# Mutating an antibody Fv against a Lactobacillus XRE family regulator

The target was an XRE family transcriptional regulator from Lactobacillus, possibly a single domain of it.

Target sequence: MILKSQHYQPYYGLISEIRKQGLSHKEVAKMLGITSQSFSQKINRKGGKDFWFEEAIFLSKKLKIDFKQFF

Starting Fv, numbered sequentially along each chain: VH: QVQLQQSGAEVKKPGESLKISCKGSGYTFTSYWIGWVRQMPGKGLEWMGIINPISSETRYSPSFQGQVTISADKSISTAYMQWSSLKASDTAMYYCARVGGQQVGSFWMYGQGQGDIWGQGTMVTVSS VL: DIQMTQSPSTLSASVGDRVTITCRASQSVYFVLAWYQQKPGKAPKLLIYQASNLQSGVPSRFSGSESGTEFTLTISSLQPDDFATYYCQQLAMPPFTFGQGTKLEIK

The two are predicted to dock like this:
Amino acid sequence: MILKSQHYQPYYGLISEIRKQGLSHKEVAKMLGITSQSFSQKINRKGGKDFWFEEAIFLSKKLKIDFKQFF
Amino acid sequence: QVQLQQSGAEVKKPGESLKISCKGSGYTFTSYWIGWVRQMPGKGLEWMGIINPISSETRYSPSFQGQVTISADKSISTAYMQWSSLKASDTAMYYCARVGGQQVGSFWMYGQGQGDIWGQGTMVTVSS
Amino acid sequence: DIQMTQSPSTLSASVGDRVTITCRASQSVYFVLAWYQQKPGKAPKLLIYQASNLQSGVPSRFSGSESGTEFTLTISSLQPDDFATYYCQQLAMPPFTFGQGTKLEIK
């Protein structure tokens, strides 16, 4: 059973910001060293997937965004 | 009442296999991750690894990678740790802990946080 | 791996004393650090999460603070129930390493 709750919404702000910066999900997945499929599952929180805290911090630095605003 | 109940103490010989369990009750099991911690007699706490029971995604400490298997059966709210071949150096207390979310700013990250509820521990003794 | 170095390893103190236990990270762990208390034969008990937040049910004499890579657990006035071993744990980057522990003993 997959739990669906308000705490499992996609990272909509991050999705929008990646597009605004002209980056593809494939490019961002490469920055993390994971597959595009894994990245899509994490950013959408599908099936209980989520980013590791270290991944969220790494992306925040790489994309020059405020961690607290986008995660 | 929120509780993690671990399986009972084990006395084993080197080379034997073992699977110990950690059963959650009183909360939604799949809303939290389960972490595992070793404490050798008279020593400190050692982080062994963690599992997300929904996805079965695991992360191991490099010190334990390939040494143990962490798994979960969410249908019975239970996490497991398993050895295929025990060594005398595996003699220790093994704790499971419920790992809550980390709230950062206005967002709640699922899992990966501190151990807020701990099992009572399973003592594993491996000797000839 | 991030190493967590606790000091002191053992601390002798009397009821009513103010004590400070420190934990230093080998690299940044941001604010993602927890403190635990453990008594002999018992599981660890969470005291502080995210460096400074007091866990529900934990007495207010416990507090946590951070400065750079150094984290501090303070007990403002020791009670008999506080004699135990204390551990920090960083939760920023797997493996989520613990400090080696600080045993707080009765003087």

Nothing was measured at the bench: all structures and effects on binding are a model's predictions.

## 1. Light P94T

Light P94, in CDR-L3, rested against target E54. With P94T applied, predicted binding was greatly enhanced, and the mutant became the incumbent. The threonine packed on target W52 and hydrogen-bonded to E54 through its backbone, while heavy E57 also settled against W52. Proline has no amide hydrogen, so replacing it probably supplied a donor that E54 could use.

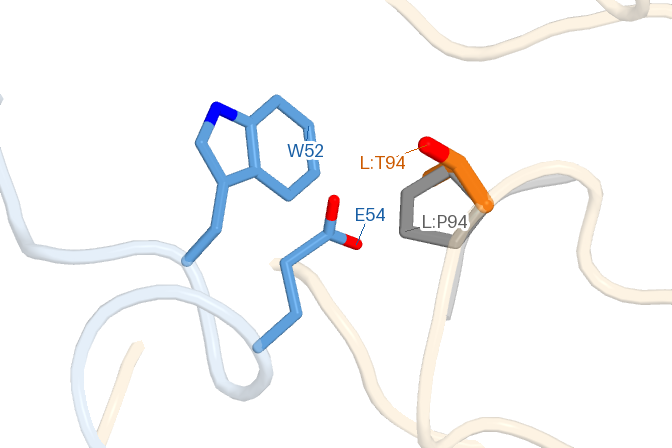
Light P94T beside target W52 and E54, with the old side chain gray, the new one orange and target residues blue. In every panel, a dashed line is a polar contact in that particular model; the discussion ignores those that don't recur across predictions.

## 2. Heavy W33F/S106D/F107P

Heavy W33, in CDR-H1, lay against target W52. In CDR-H3, S106 paired backbone to backbone with target F71, and F107 touched Y11, R45 and F71. Predicted affinity fell steeply relative to the incumbent. The model could not place this mutant reliably, so there were no new contacts to read. A proline or an added charge might have disturbed the pairing with F71, but no single mutation could be blamed.

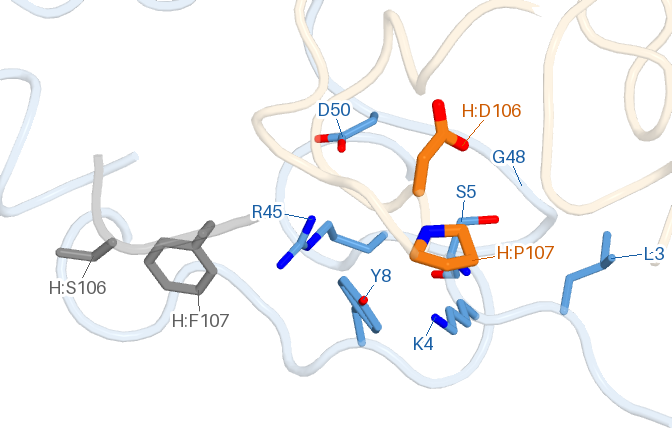
Heavy F107P and S106D laid onto the earlier pose, with target residues including Y8, R45 and D50.

## 3. Heavy G101P/W108L/Y110L

In CDR-H3, G101 had no lasting target contact. W108 and Y110 both leaned on target Y8, and their backbones bonded to target R45 and D50, respectively. The combination was a predicted gain for binding and became the incumbent.

Both backbone bonds survived. L108 gave up Y8, L110 nestled among target L3, Y8, G48 and D50, and P101 made no steady contact. Leucine may have fitted better than the bulky aromatics, and proline may have stiffened the loop, but their contributions were not separated.

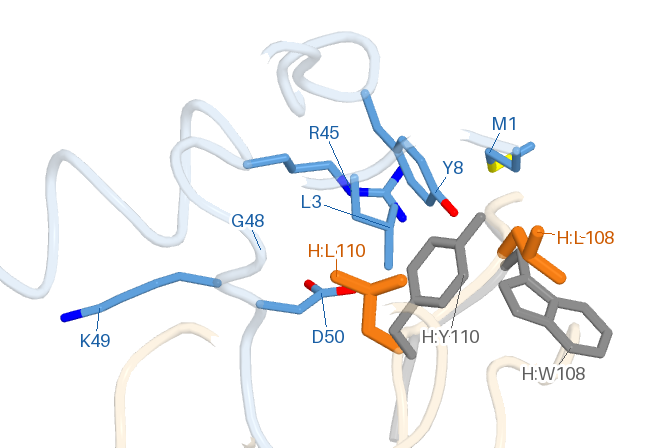
Heavy Y110L and W108L, with target residues including L3, Y8, R45, G48 and D50.

## 4. Heavy V104P

Heavy V104, in CDR-H3, packed against target F53. With proline there, the model expected affinity to fall, and the incumbent stayed. The pose shifted and P104 met target Y8 instead. Heavy L108 picked up W52 and light F31 reached F53, but heavy S106 lost its pairing with F71, and F107 left Y11 and R45. Proline's restricted backbone probably redirected the loop.

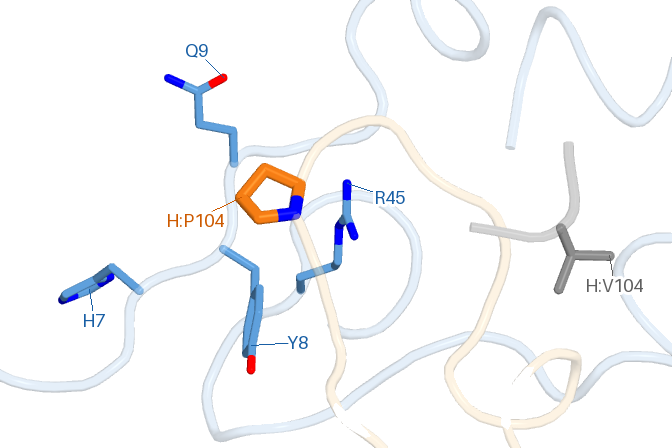
Heavy V104P near target H7, Y8, Q9 and R45, with the old binder laid onto the new pose.

## 5. Heavy T30Y

Heavy T30, in CDR-H1, only grazed target L3. The predicted change in binding for T30Y was a decrease, and it was dropped. The tyrosine found no steady partner, and the contacts did not explain the loss.

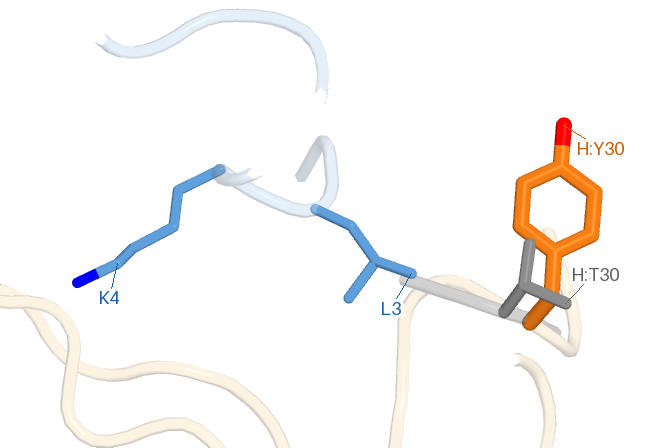
Heavy T30Y near target L3 and K4.

## 6. Light F31V/A92I/F96W

Light F31, in CDR-L1, touched target F67, while A92 and F96, in CDR-L3, touched F53 and W52, respectively. With these mutations applied, predicted binding was sharply reduced, so the incumbent stood.

V31 lost contact, I92 reached target I57 as well as F53, and W96 stayed on W52. The pose moved: heavy Q102 and G105 found contacts, but heavy I50 left W52, and the hydrogen bonds from heavy N52 to G48 and heavy E57 to W52 broke. The added CDR-L3 bulk may have pushed the target away from CDR-H2.

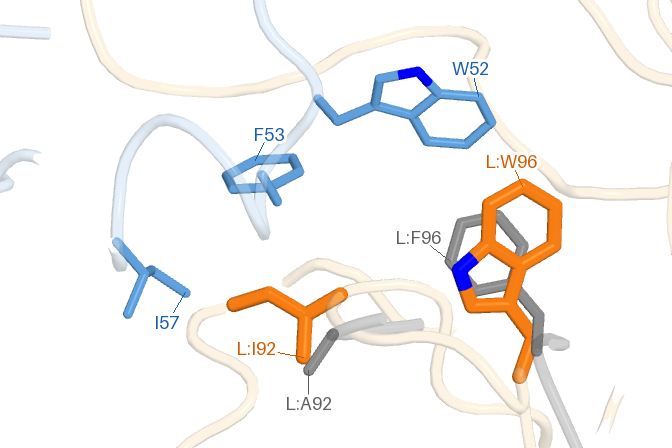
Light A92I and F96W with target W52, F53 and I57.

## 7. Heavy R59K

Heavy R59, in CDR-H2, lay against target W52 and formed a salt bridge with E54. Modelled affinity decreased greatly following R59K, which was discarded. Lysine kept the W52 contact but missed the salt bridge. In the shifted pose, heavy F107 left R45 and F70, and L108 lost its bond to R45. Charge alone seemed insufficient; arginine's longer reach and flat guanidinium may have helped hold the orientation.

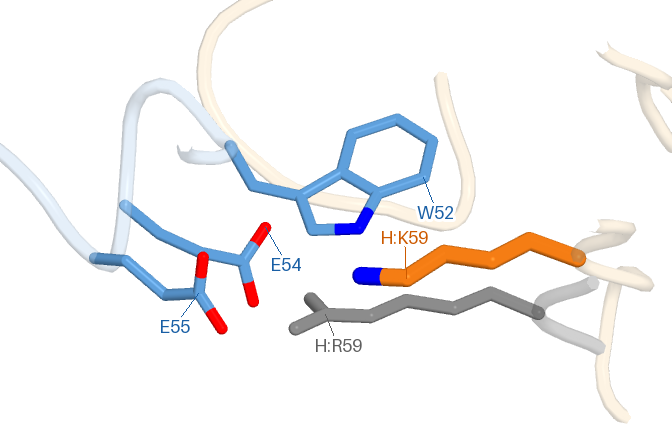
Heavy R59K with target W52, E54 and E55.

## 8. Heavy S55G/L110T and light F96L

Heavy S55, in CDR-H2, touched target K49. Heavy L110 sat among L3, Y8, G48 and D50, bonding to D50 through its backbone, and light F96 touched W52. This mutant was a large predicted loss for binding and was set aside.

None of the smaller replacements held a steady contact. The pose shifted, and although light T94 gained a hydrogen bond to E54, CDR-H3 lost contacts with R45 and F70. Trimming several supports at once probably unseated the target.

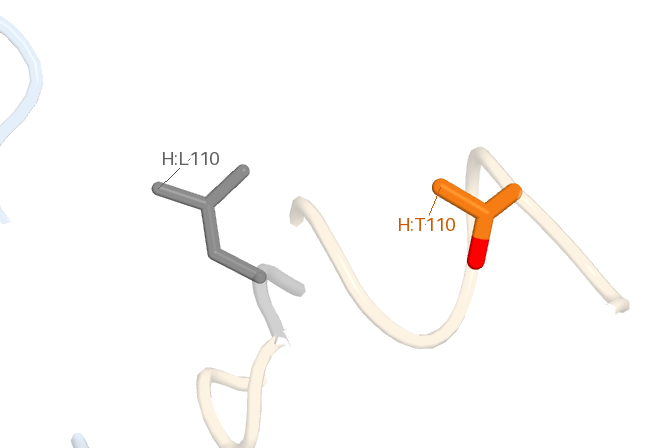
Heavy L110T, with the old binder laid onto the new pose and no target residue near enough to draw.

## 9. Heavy W33M/R59K/V104M

Heavy W33 and R59 both packed on target W52, R59 also paired with E54, and V104 touched F53. Were the binder to carry these mutations, its affinity was expected to fall, so the incumbent remained.

M33 and K59 stayed on W52, and this time lysine did bridge to E54, showing that it could reach. M104, however, left F53 and only brushed Y11 and D50. As with V104P, the pose shifted, heavy S106 lost F71, and F107 lost Y11 and R45. That resemblance pointed to position 104 without isolating it.

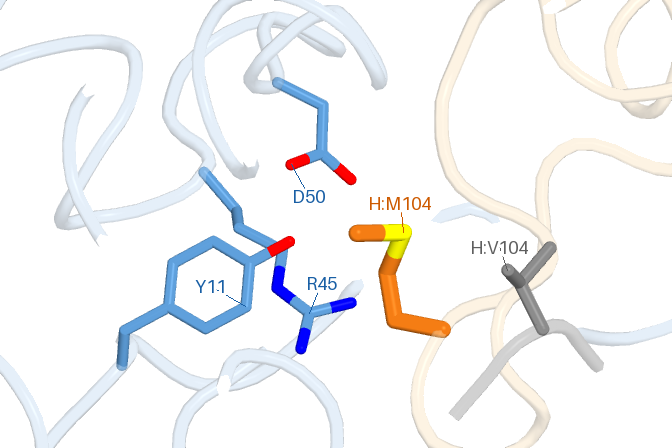
Heavy V104M near target Y11, R45 and D50, with the old binder laid onto the new pose.

## 10. Heavy F107T

Heavy F107 touched target Y11, R45, F70 and F71, and paired with the F71 backbone. The computed change in binding for F107T was an increase, making this mutant the incumbent. Threonine kept the backbone pairing and the packing on F71 but released the other neighbors. The ring was apparently dispensable, and a small polar side chain may have let the backbones meet more comfortably.

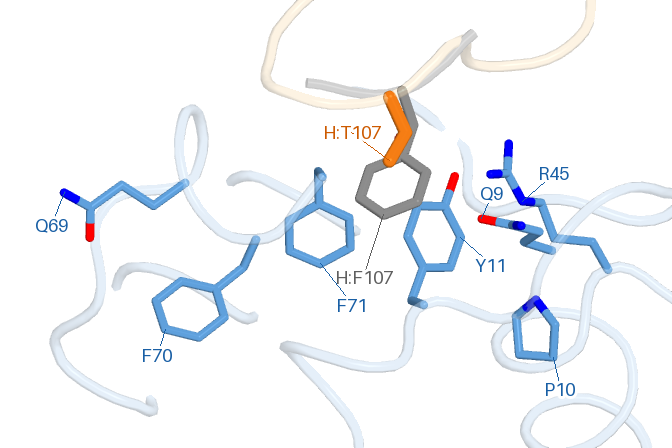
Heavy F107T with target residues including Y11, R45, F70 and F71.

## 11. Light A92G

The methyl group of light A92 packed against target F53. With A92G applied, predicted binding was reduced, and alanine was kept. Glycine merely skimmed F53, E54 and I57, and light F31 lost F67. Removing the methyl probably left a small gap and loosened CDR-L3.

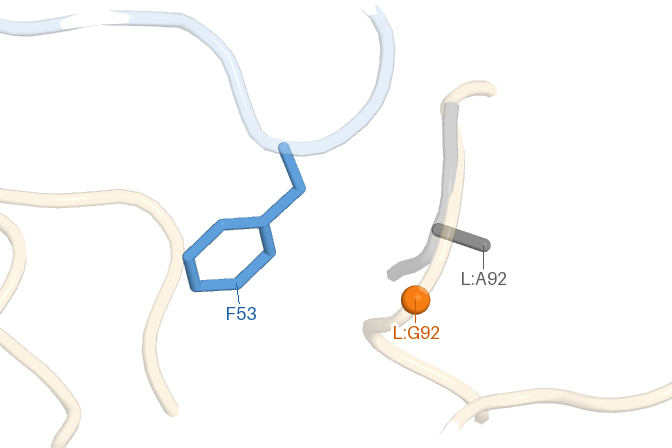
Light A92G beside target F53.

## 12. Light Y30L

Light Y30, in CDR-L1, covered target F53, I57 and F67 and hydrogen-bonded to K61. Predicted affinity decreased following Y30L, leaving the incumbent in place. Leucine retained F53 and I57 but reached neither F67 nor K61. Heavy Q112 gained packing on F53, and light F31 slipped off F67. Tyrosine probably suited this helical patch because its ring spanned the hydrophobic residues while its hydroxyl met the lysine.

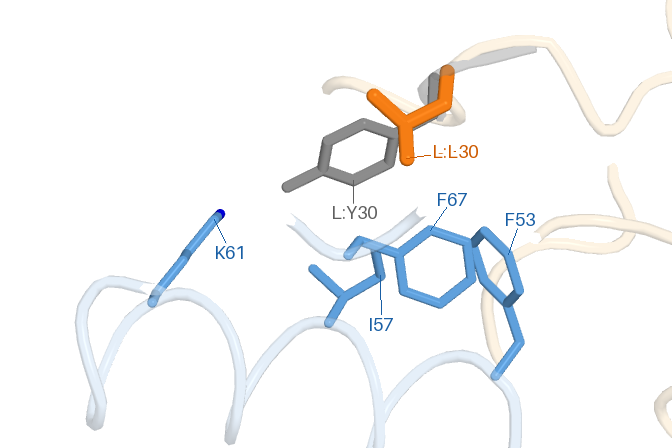
Light Y30L with target F53, I57, K61 and F67.

## 13. Heavy V104F

In the incumbent, heavy V104 still rested on target F53. V104F was predicted to be roughly binding-neutral and was not carried forward. Phenylalanine held F53 and added F67, and heavy S106 gained a bond to the K68 backbone, but heavy M109 lost F53 and light F31 lost F67. The ring seemed to trade places with its neighbors. Across the substitutions here, staying on F53 appeared to matter more than size.

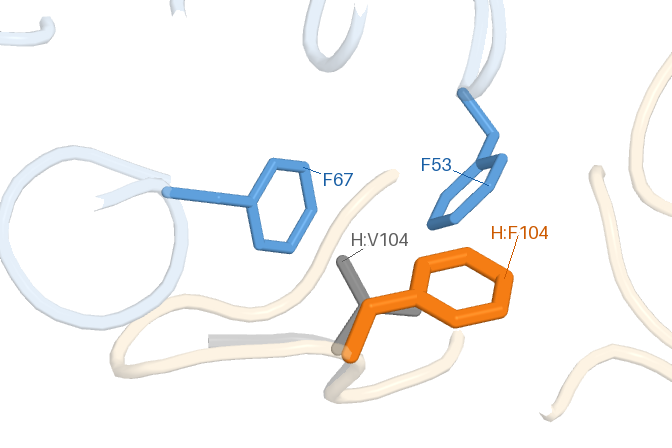
Heavy V104F with target F53 and F67.

## 14. Heavy T107I

Heavy T107 packed on target F71 and paired with its backbone. With isoleucine in its place, the model expected affinity to fall sharply, and threonine stayed. I107 touched Y11 and F71, but the backbone pairing disappeared and heavy M109 lost F53. Both phenylalanine and threonine had supported that pairing, so its loss was a likelier cause than hydrophobicity itself. Isoleucine's branched bulk may have held the backbones apart.

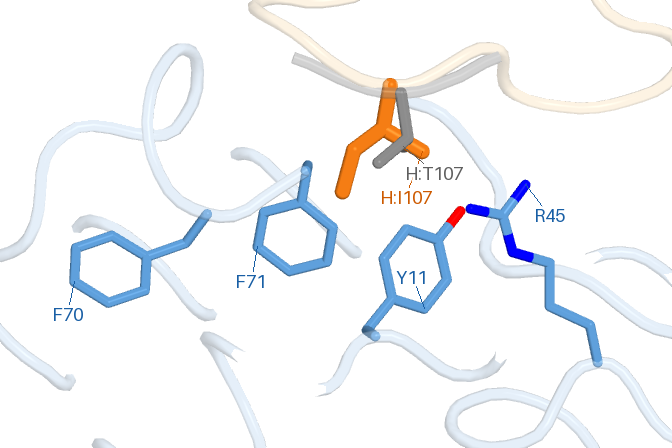
Heavy T107I with target Y11, R45, F70 and F71.

## 15. Heavy W33F/M109A and light V32H

Heavy W33 touched target W52, heavy M109 reached from CDR-H3 to F51 and F53, and light V32, in CDR-L1, touched F53. The predicted change in binding was a large decrease, and the mutant was dropped.

F33 and H32 kept their partners, but A109 had no steady contact, and light F31 lost F67. New salt bridges, from heavy E57 to K42 and heavy R59 to E55, did not compensate. A cavity left by methionine was a plausible cause, though the other mutations could have contributed.

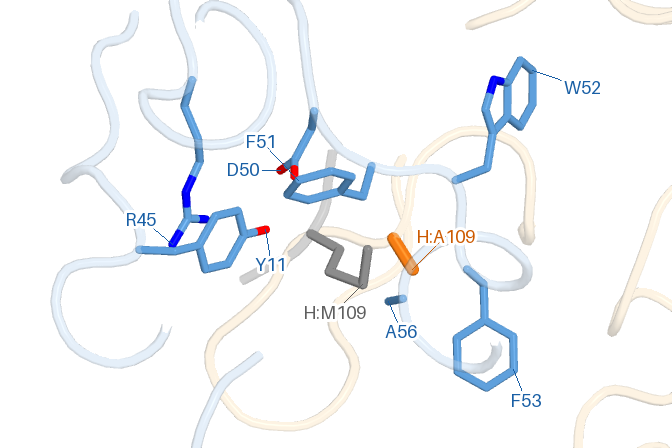
Heavy M109A with target residues including F51, W52, F53 and A56.

## 16. Light F31E

Light F31 lay against target F67 and K68. With F31E applied, predicted binding was about maintained, and the incumbent was retained. Glutamate made no steady contact, even with K68. The ring's packing therefore seemed to contribute little, making the F31 contact with F67 a poor explanation for earlier losses.

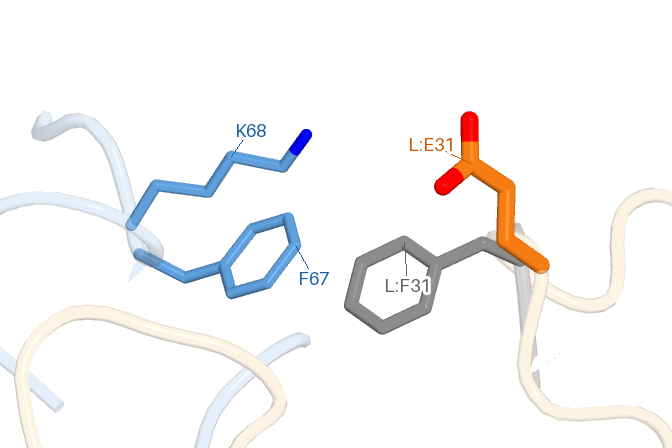
Light F31E near target F67 and K68.

## 17. Heavy T30Y/N52T/P101I

Heavy N52, in CDR-H2, hydrogen-bonded to the backbone of target G48, while heavy T30 and P101 had no lasting contacts. Computed affinity decreased greatly against the incumbent, which was kept.

Y30 now touched target L3, but neither T52 nor I101 engaged the target. Heavy Q112 lost its bond to the F51 backbone, and light F31 left F67. Threonine may have been too short to reach G48, although T30Y had been unfavorable alone and removing the proline could also have mattered.

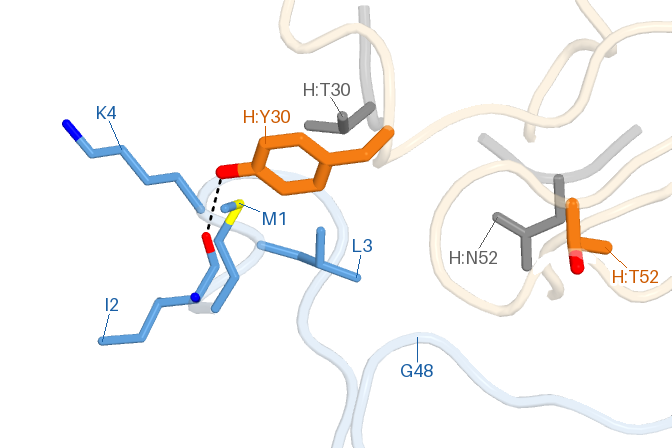
Heavy T30Y and N52T with target residues including L3, K4 and G48.

## The final design

The best design was mutant 10, carrying light P94T and heavy G101P/F107T/W108L/Y110L. It was predicted to bind far better than the starting Fv, with moderate confidence in the modelled interface.

Final sequence: VH: QVQLQQSGAEVKKPGESLKISCKGSGYTFTSYWIGWVRQMPGKGLEWMGIINPISSETRYSPSFQGQVTISADKSISTAYMQWSSLKASDTAMYYCARVGPQQVGSTLMLGQGQGDIWGQGTMVTVSS VL: DIQMTQSPSTLSASVGDRVTITCRASQSVYFVLAWYQQKPGKAPKLLIYQASNLQSGVPSRFSGSESGTEFTLTISSLQPDDFATYYCQQLAMTPFTFGQGTKLEIK

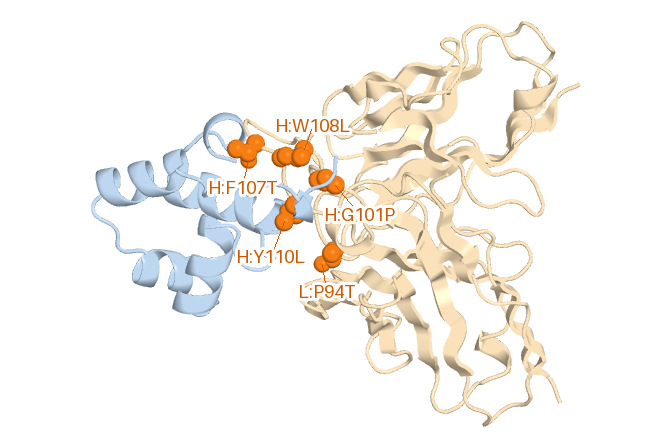
The final complex, with the target pale blue, the binder pale orange and side chains changed from the start as orange spheres.

## What this target wanted

The predictions favored enclosing target W52 and F53. Heavy W33, I50, E57, R59 and Q112 and light T94 and F96 surrounded W52. F53 took hydrophobic packing from heavy V104 and M109 and light Y30, V32 and A92. Single mutations supported tyrosine at light 30, alanine over glycine at light 92, valine or phenylalanine at heavy 104, and arginine over lysine at heavy 59, beside target E54.

They also favored hydrogen bonds involving backbone. Threonine at light 94 offered its backbone to E54, and threonine at heavy 107 paired with F71 alongside S106. Heavy N52 bonded to G48, L108 to R45, L110 to D50, and Q112 to F51 and F53. The leucines and P101 were supported only as a group.

The models disfavored proline at light 94 or heavy 104, isoleucine at heavy 107, tyrosine at heavy 30, and combinations that trimmed several packing residues or enlarged CDR-L3. Light 31 tolerated losing its ring. Overall, preserving the pose and its backbone bonds served predicted binding better than adding side-chain contact.